Student: The target is phosphocarrier protein NPr from Brenneria roseae: MLKEKITVRNKNGLHARPATILAKLSRRYQSKIELVYKDKIIKVKGIVGILSAGISGGSTLEVVCDGDDEQDAMCEIKALFASGFGEE

The starting minibinder is: SSSRENIKELIEILLDMLGEADPAQAEFVKYYKKQLKNGVDLEEILELVEERAEKIDDPDKKEIIEDIKKLIKLLKKKLSQ

Predicted structure:
């Protein structure tokens, strides 16, 4: 199990496009991927859960990856957040 | 930037998800992505996508189909407010 704190850099937060990217990533990995935001656990598999959480730009959250490929999953997630999902 | 523009973005993503779940829908997806720019009835697109998603019977696509259905429900709720 890996846990890392991450800052949401893109100003619009985890809206439709980043949520879709995260959900697609989750389907490619065996590991269970969750976000912890304001003490709520959000399962990344479904786009609706991410959208309903209302995660704004500039927020801090925790990424949790747990499974055989958890290191690879965490590495790709960190790269997505670091790039702001390709958004300003 | 407006809530309606956000809804249109979600519908475009929904159409792309349908094409991913069922590549035979490529022409439908292409057509309705164009219609989003032309002021088509957004609720009509949602009903059409829902109908097509319900007909997909590929067990390998179960997760994306469930996500499509959930997104449709969210969008219908947003449009009915």
């Amino acid at each position: 199990m890996l846990k890392e704190k991450i800052t949401v850099r893109n100003k619009n937060g985890l809206h439709a496009r980043p949520a879709t990217i995260l959900a697609k990533l989750s389907r490619r990995y065996q590991s269970k991927i969750e976000l912890v935001y304001k003490d709520k656990i959000i399962k990344v598999k479904g786009i609706v859960g991410i959208l309903s959480a209302g995660i704004s730009g500039g927020s801090t959250l925790e990424v949790v990856c747990d499974g055989d490929d958890e290191q690879d999953a965490m590495c790709e997630i960190k790269a997505l957040f670091a790039s702001g999902f390709g958004e300003e | 930037s407006s809530s309606r523009e956000n809804i249109k973005e979600l519908i475009e993503i929904l159409l792309d998800m349908l094409g991913e779940a069922d590549p035979a829908q490529a022409e439908f997806v292409k057509y309705y992505k164009k219609q989003l720019k032309n002021g088509v009835d957004l609720e009509e697109i949602l009903e059409l996508v829902e109908e097509r998603a319900e007909k997909i019977d590929d067990p390998d696509k179960k997760e994306i189909i469930e996500d499509i259905k959930k997104l449709i429900k969210l969008l219908k709720k947003k449009l009915s407010q």

Tutor: All the structures and binding outcomes here are computed predictions rather than measurements.

Student: What does the first trial, D67E, do?

Tutor: It is predicted to be neutral, so the starting design remains the incumbent. Asp67, on the binder's fourth helix, forms a salt bridge with the target's Arg27, rests against Gly46 and Ile47, and hydrogen-bonds to the Ile47 backbone. The longer glutamate keeps that hydrogen bond and the Gly46 contact, which may be enough to tolerate losing the rest. Binder Ile13 also slips off target Thr20.

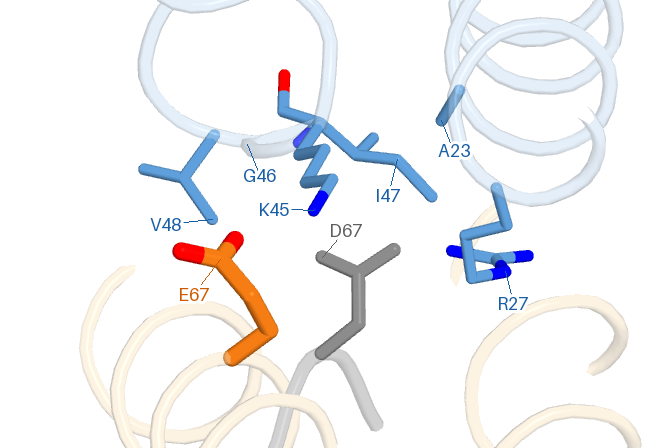
D67E near target Arg27, Gly46 and Ile47, with the old side chain gray, the new one orange and target residues blue. Here and below, any dashes link polar atoms that lie close in one sampled model; a bond that most other predictions lack is treated as absent in the text.

Student: And D67Y?

Tutor: Computed binding goes down, and the variant has no reliable pose. Tyrosine removes the charge that pairs with the target's Arg27, and its ring may fit poorly so close to the backbone.

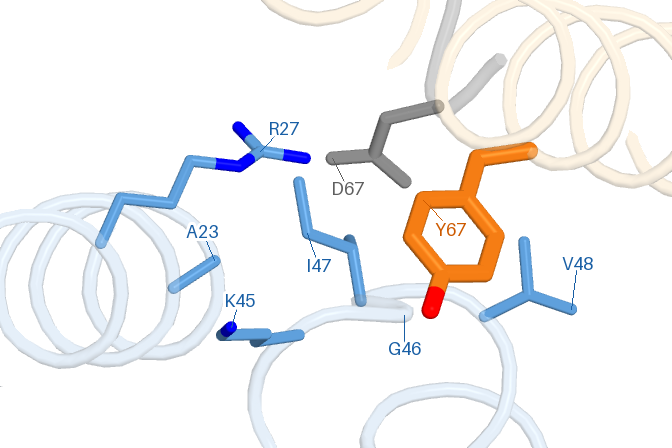
D67Y beside target Arg27, Gly46 and Ile47.

Student: What about E9D with E63K?

Tutor: The pair is predicted to weaken binding, leaving the docking uncertain. Binder Glu9, on the first helix, lies against target Ala16, while Glu63, on the fourth, pairs with target Lys45. Shortening one or reversing the other's charge could be responsible.

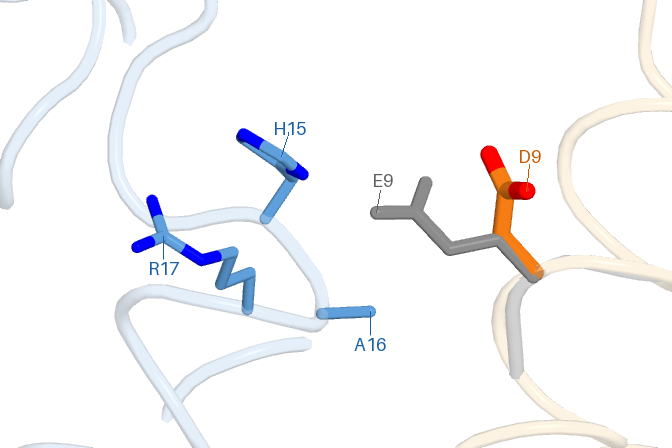
E9D laid onto the earlier pose, near target His15, Ala16 and Arg17.

Student: How does E20D fare?

Tutor: It is predicted to be deleterious. Glu20, on the binder's first helix, only grazes target Lys24, and the variant cannot be placed with confidence. So faint a contact does not explain the result, though aspartate is generally less favorable in helices.

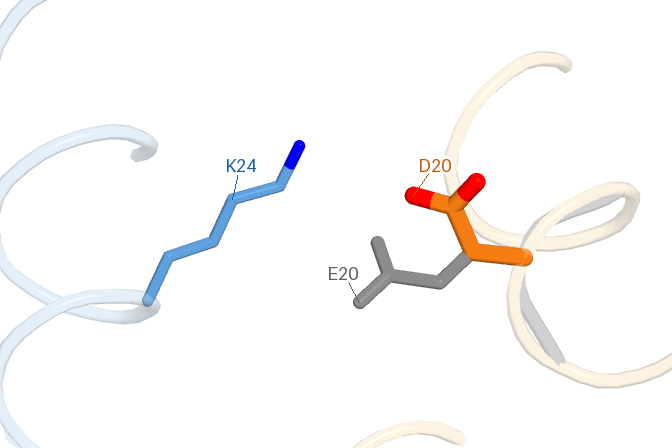
E20D laid onto the earlier pose, near target Lys24.

Student: What happens with E63Q?

Tutor: This mutation is predicted to destabilize the complex, and no dependable pose emerges. Glutamine is about the size of glutamate but cannot form the salt bridge to target Lys45, suggesting that charge matters in this arrangement.

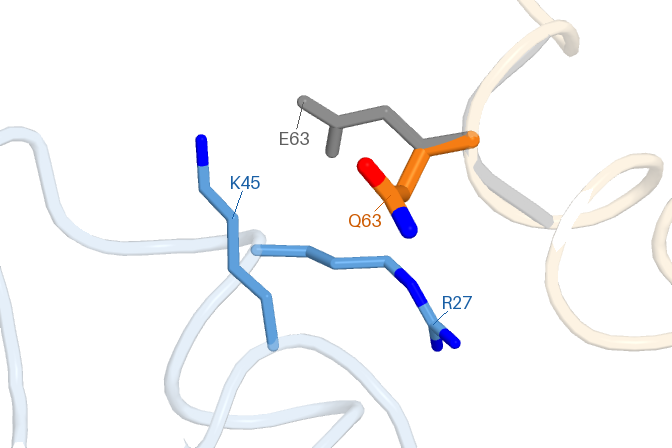
E63Q laid onto the earlier pose, near target Arg27 and Lys45.

Student: And L71V?

Tutor: Computed binding drops, and the pose becomes uncertain. Leu71, on the binder's fourth helix, just brushes target Val48. Valine is shorter and less suited to a helix, so it may lose that foothold. The starting design is still the incumbent.

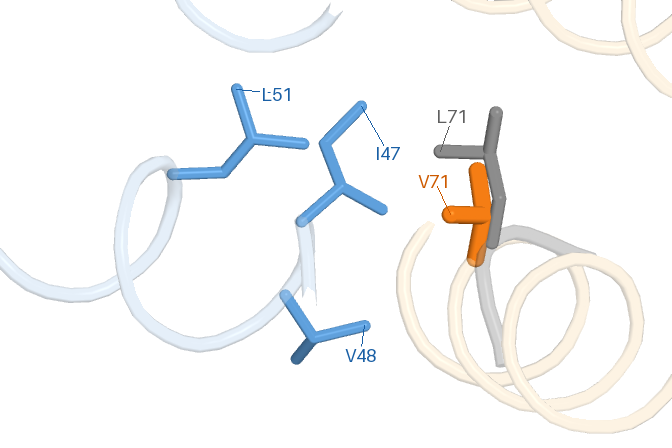
L71V near target Ile47, Val48 and Leu51.

Student: What comes of L10I with I13A?

Tutor: Together they are predicted to strengthen binding, and this becomes the incumbent. Both sit on the binder's first helix. Ile10 keeps leucine's contact with target Ala16 and adds Leu51, while the smaller Ala13 gives up Ala16 but stays on Thr20.

The pose also shifts. Binder Glu9 meets target Arg17, Glu63 and Asp67 both pair with target Lys43, and Asp67 loses its backbone hydrogen bond. Less bulk at 13 may let the helix settle differently, but this trial cannot divide the credit.

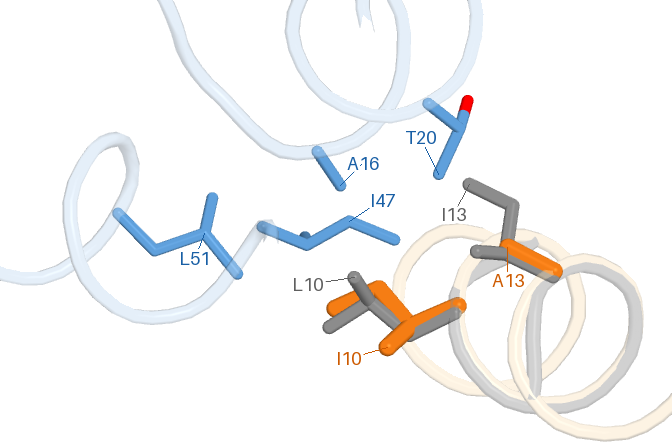
L10I and I13A, with the old binder laid onto the new pose, near target Ala16, Thr20, Ile47 and Leu51.

Student: What about E63G with L71Y?

Tutor: They are predicted to weaken binding sharply, with no trustworthy pose. Glycine removes the bridge to target Lys43 and may loosen the helix. Tyrosine puts a large, polar-tipped ring where binder Leu71 now nestles against target Ile47 and Val48. Either could contribute.

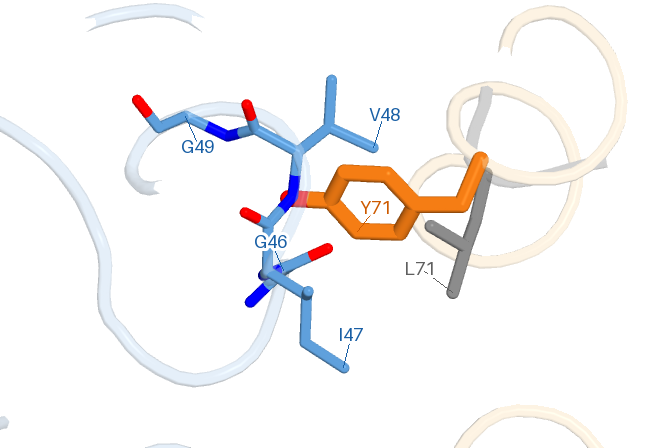
L71Y laid onto the earlier pose, near target Gly46, Ile47, Val48 and Gly49.

Student: And D67Y with L71Y?

Tutor: Computed binding falls steeply, and the docking is unresolved. Binder Asp67 pairs with target Lys43 and lies against Gly46, with Leu71 one helical turn away. The rings plausibly crowd this stretch of the target, besides removing a charge.

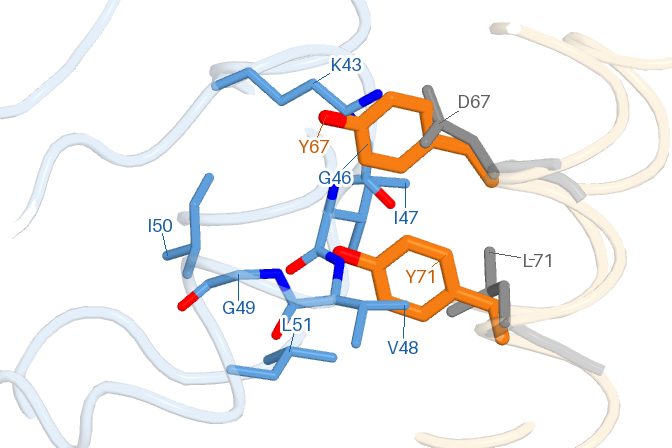
D67Y and L71Y laid onto the earlier pose, near target Lys43, Gly46, Ile47 and Val48.

Student: What does L74F do?

Tutor: It is predicted to be beneficial and joins the incumbent. Leu74, further along the binder's fourth helix, hardly reaches target Val48 and Ser52. Phenylalanine sits against Val48 and Leu51, so its larger ring seems to cover a hydrophobic surface that leucine leaves underused.

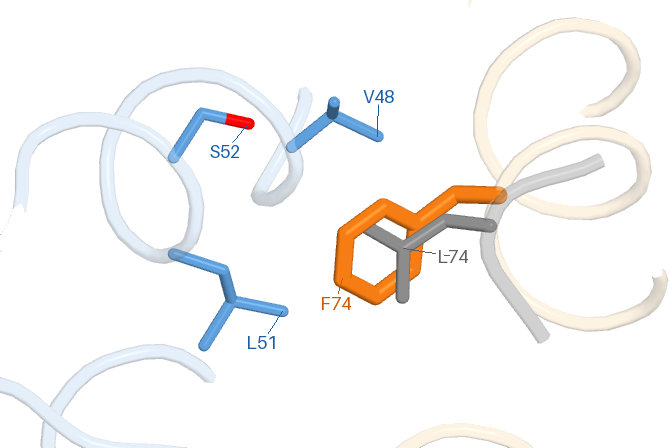
L74F near target Val48, Leu51 and Ser52.

Student: How about D67S?

Tutor: It is predicted to be strongly deleterious. Serine loses the salt bridge to target Lys43 and scarcely reaches Gly46, and binder Glu63 loses its bridge to Lys43 too. A new pairing of binder Asp16 with target Lys24 does not compensate. Aspartate at 67 apparently helps anchor this end of the interface.

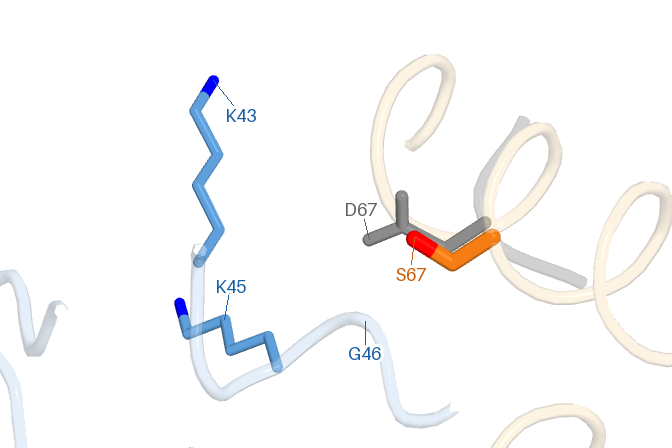
D67S near target Lys43, Lys45 and Gly46.

Student: And E9I?

Tutor: Computed binding goes up markedly, making this the new incumbent. Binder Glu9 lies against target Arg17 without a salt bridge, whereas isoleucine settles on Ala16. A nonpolar side chain probably suits that methyl group better and is cheaper to bury. Elsewhere, binder Asp16 pairs with target Lys24, and Glu63 packs against Lys43.

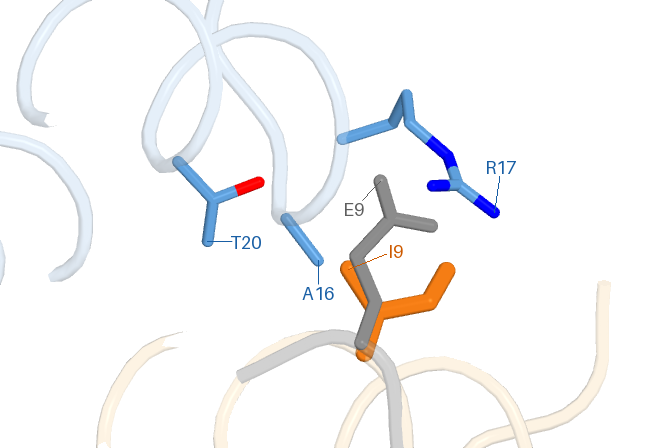
E9I near target Ala16, Arg17 and Thr20.

Student: What about I10L, which restores the original residue?

Tutor: It is predicted to destabilize the complex. Leucine still touches target Ala16 and Leu51, but the binder loses the contacts of Asp16 with Lys24 and Leu71 with Ile47, along with Glu63's packing on Lys43. Isoleucine's branching near the backbone may set the angle of the whole binder. In this background, Ile10 matters in its own right.

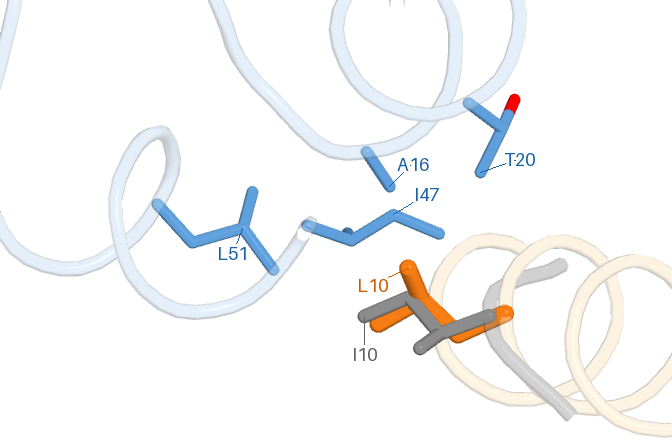
I10L near target Ala16, Thr20, Ile47 and Leu51.

Student: How does L71F fare?

Tutor: It is predicted to weaken binding greatly, and no clear pose remains. Binder Leu71 already fits against target Ile47 and Val48. Phenylalanine is hydrophobic too, so its size or rigid shape is the likely problem.

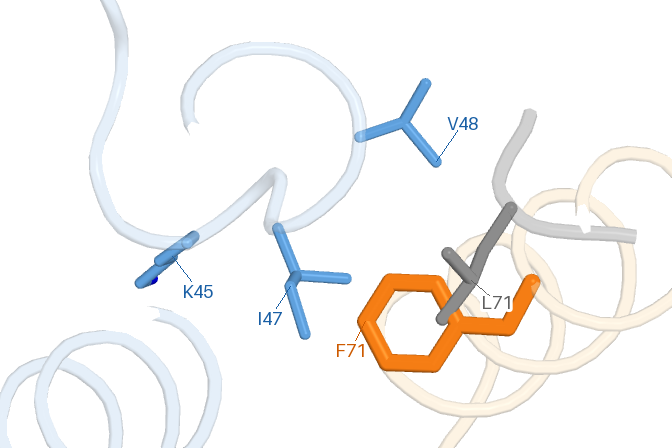
L71F near target Lys45, Ile47 and Val48.

Student: And E63K by itself?

Tutor: Computed binding is essentially unchanged, so the incumbent keeps Glu63. Lysine gives up the packing and salt bridge with target Lys43 and finds no lasting partner, while binder Met17 gains a contact with target Arg27. The charge at 63 seems dispensable here, unlike in the starting design, perhaps because other contacts now hold the pose.

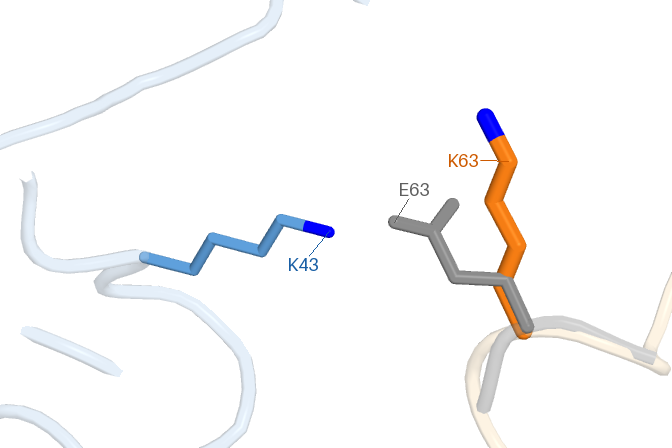
E63K near target Lys43.

Student: What happens with N6E and L71F together?

Tutor: The combination is predicted to be highly deleterious. On the binder's first helix, Glu6 touches target Ala16 as asparagine does, and Phe71 still meets Ile47 and Val48. However, binder Asp16 leaves Lys24, Glu63 stops packing on Lys43, and Asp67 lifts off Gly46. L71F alone brings a large predicted loss, so the effect of N6E is unclear.

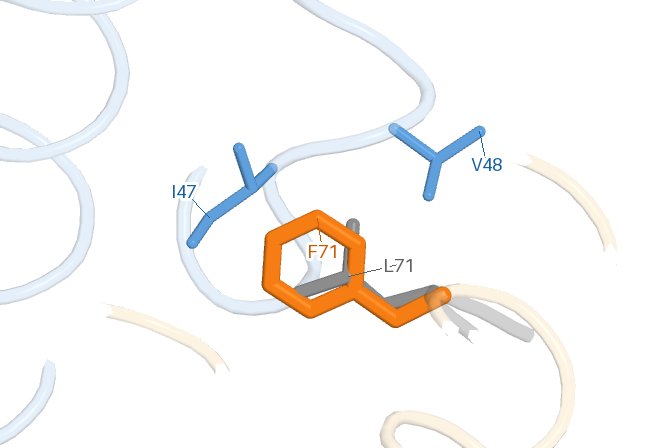
L71F near target Ile47 and Val48.

Student: And N6W?

Tutor: Computed binding goes down. Asparagine rests against target Ala16, but tryptophan only skims it, and binder Asp16 loses its bridge to Lys24. The bulky ring seems to find no useful surface here.

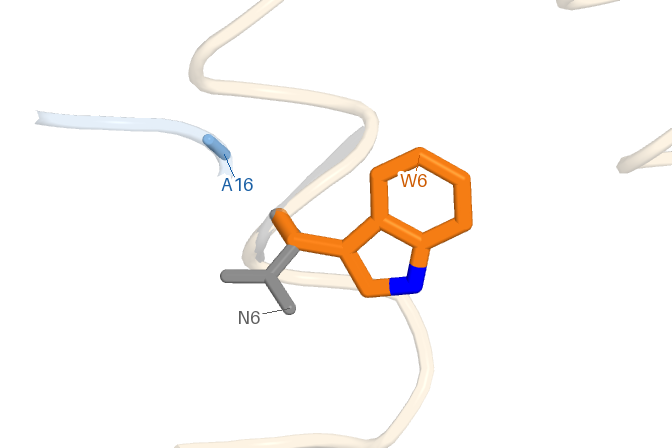
N6W near target Ala16.

Student: What does I9Y do?

Tutor: It is predicted to weaken binding. Tyrosine keeps the contact with target Ala16 and adds Arg17, but binder Asp16 parts from Lys24 and Glu63 no longer packs on Lys43. Reaching Arg17 may come at the expense of the overall fit.

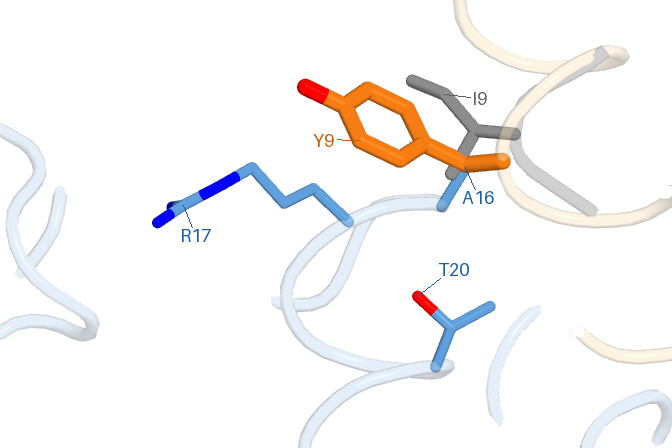
I9Y near target Ala16, Arg17 and Thr20.

Student: Which design is best overall?

Tutor: The incumbent carrying E9I, L10I, I13A and L74F. It has a confidently modelled interface and is predicted to bind far better than the starting design: SSSRENIKIIIEALLDMLGEADPAQAEFVKYYKKQLKNGVDLEEILELVEERAEKIDDPDKKEIIEDIKKLIKFLKKKLSQ

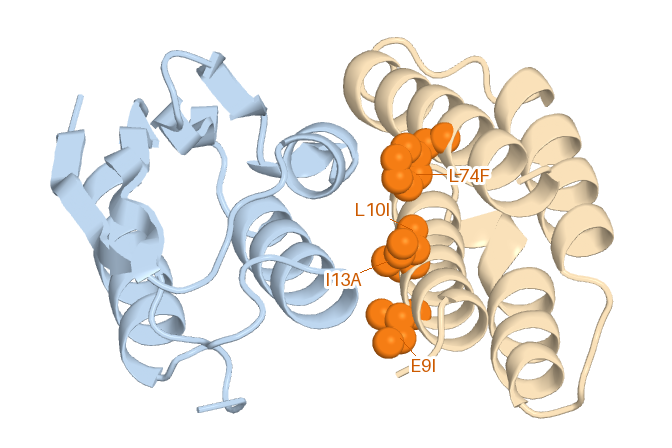
The final complex, with the target pale blue, the binder pale orange and side chains that differ from the start as orange spheres.

Student: What does this target want from a binder?

Tutor: The predictions favor closely fitted hydrophobic side chains on two helices. On the first, they favor isoleucine at 9 and 10, covering the target's Ala16 and Leu51. Asn6 also rests on Ala16, and Ala13 on Thr20, although that alanine is never tested alone. On the fourth, they favor leucine at 71 against Ile47 and Val48, and phenylalanine at 74 against Val48 and Leu51.

Around that core, acidic binder residues meet basic target residues: Asp16 with Lys24, Glu20 with Arg27, and Glu63 and Asp67 with Lys43. An acid at 67 looks important, while the one at 63 appears replaceable in the improved interface.

The predictions disfavor the large rings tried at 6, 9, 67 and 71, serine at 67 and a return to leucine at 10. In the starting design, they also disfavor shortening Glu20 or Leu71. Added bulk helps at 74, where hydrophobic target surface seems to lie just beyond the smaller side chain's reach.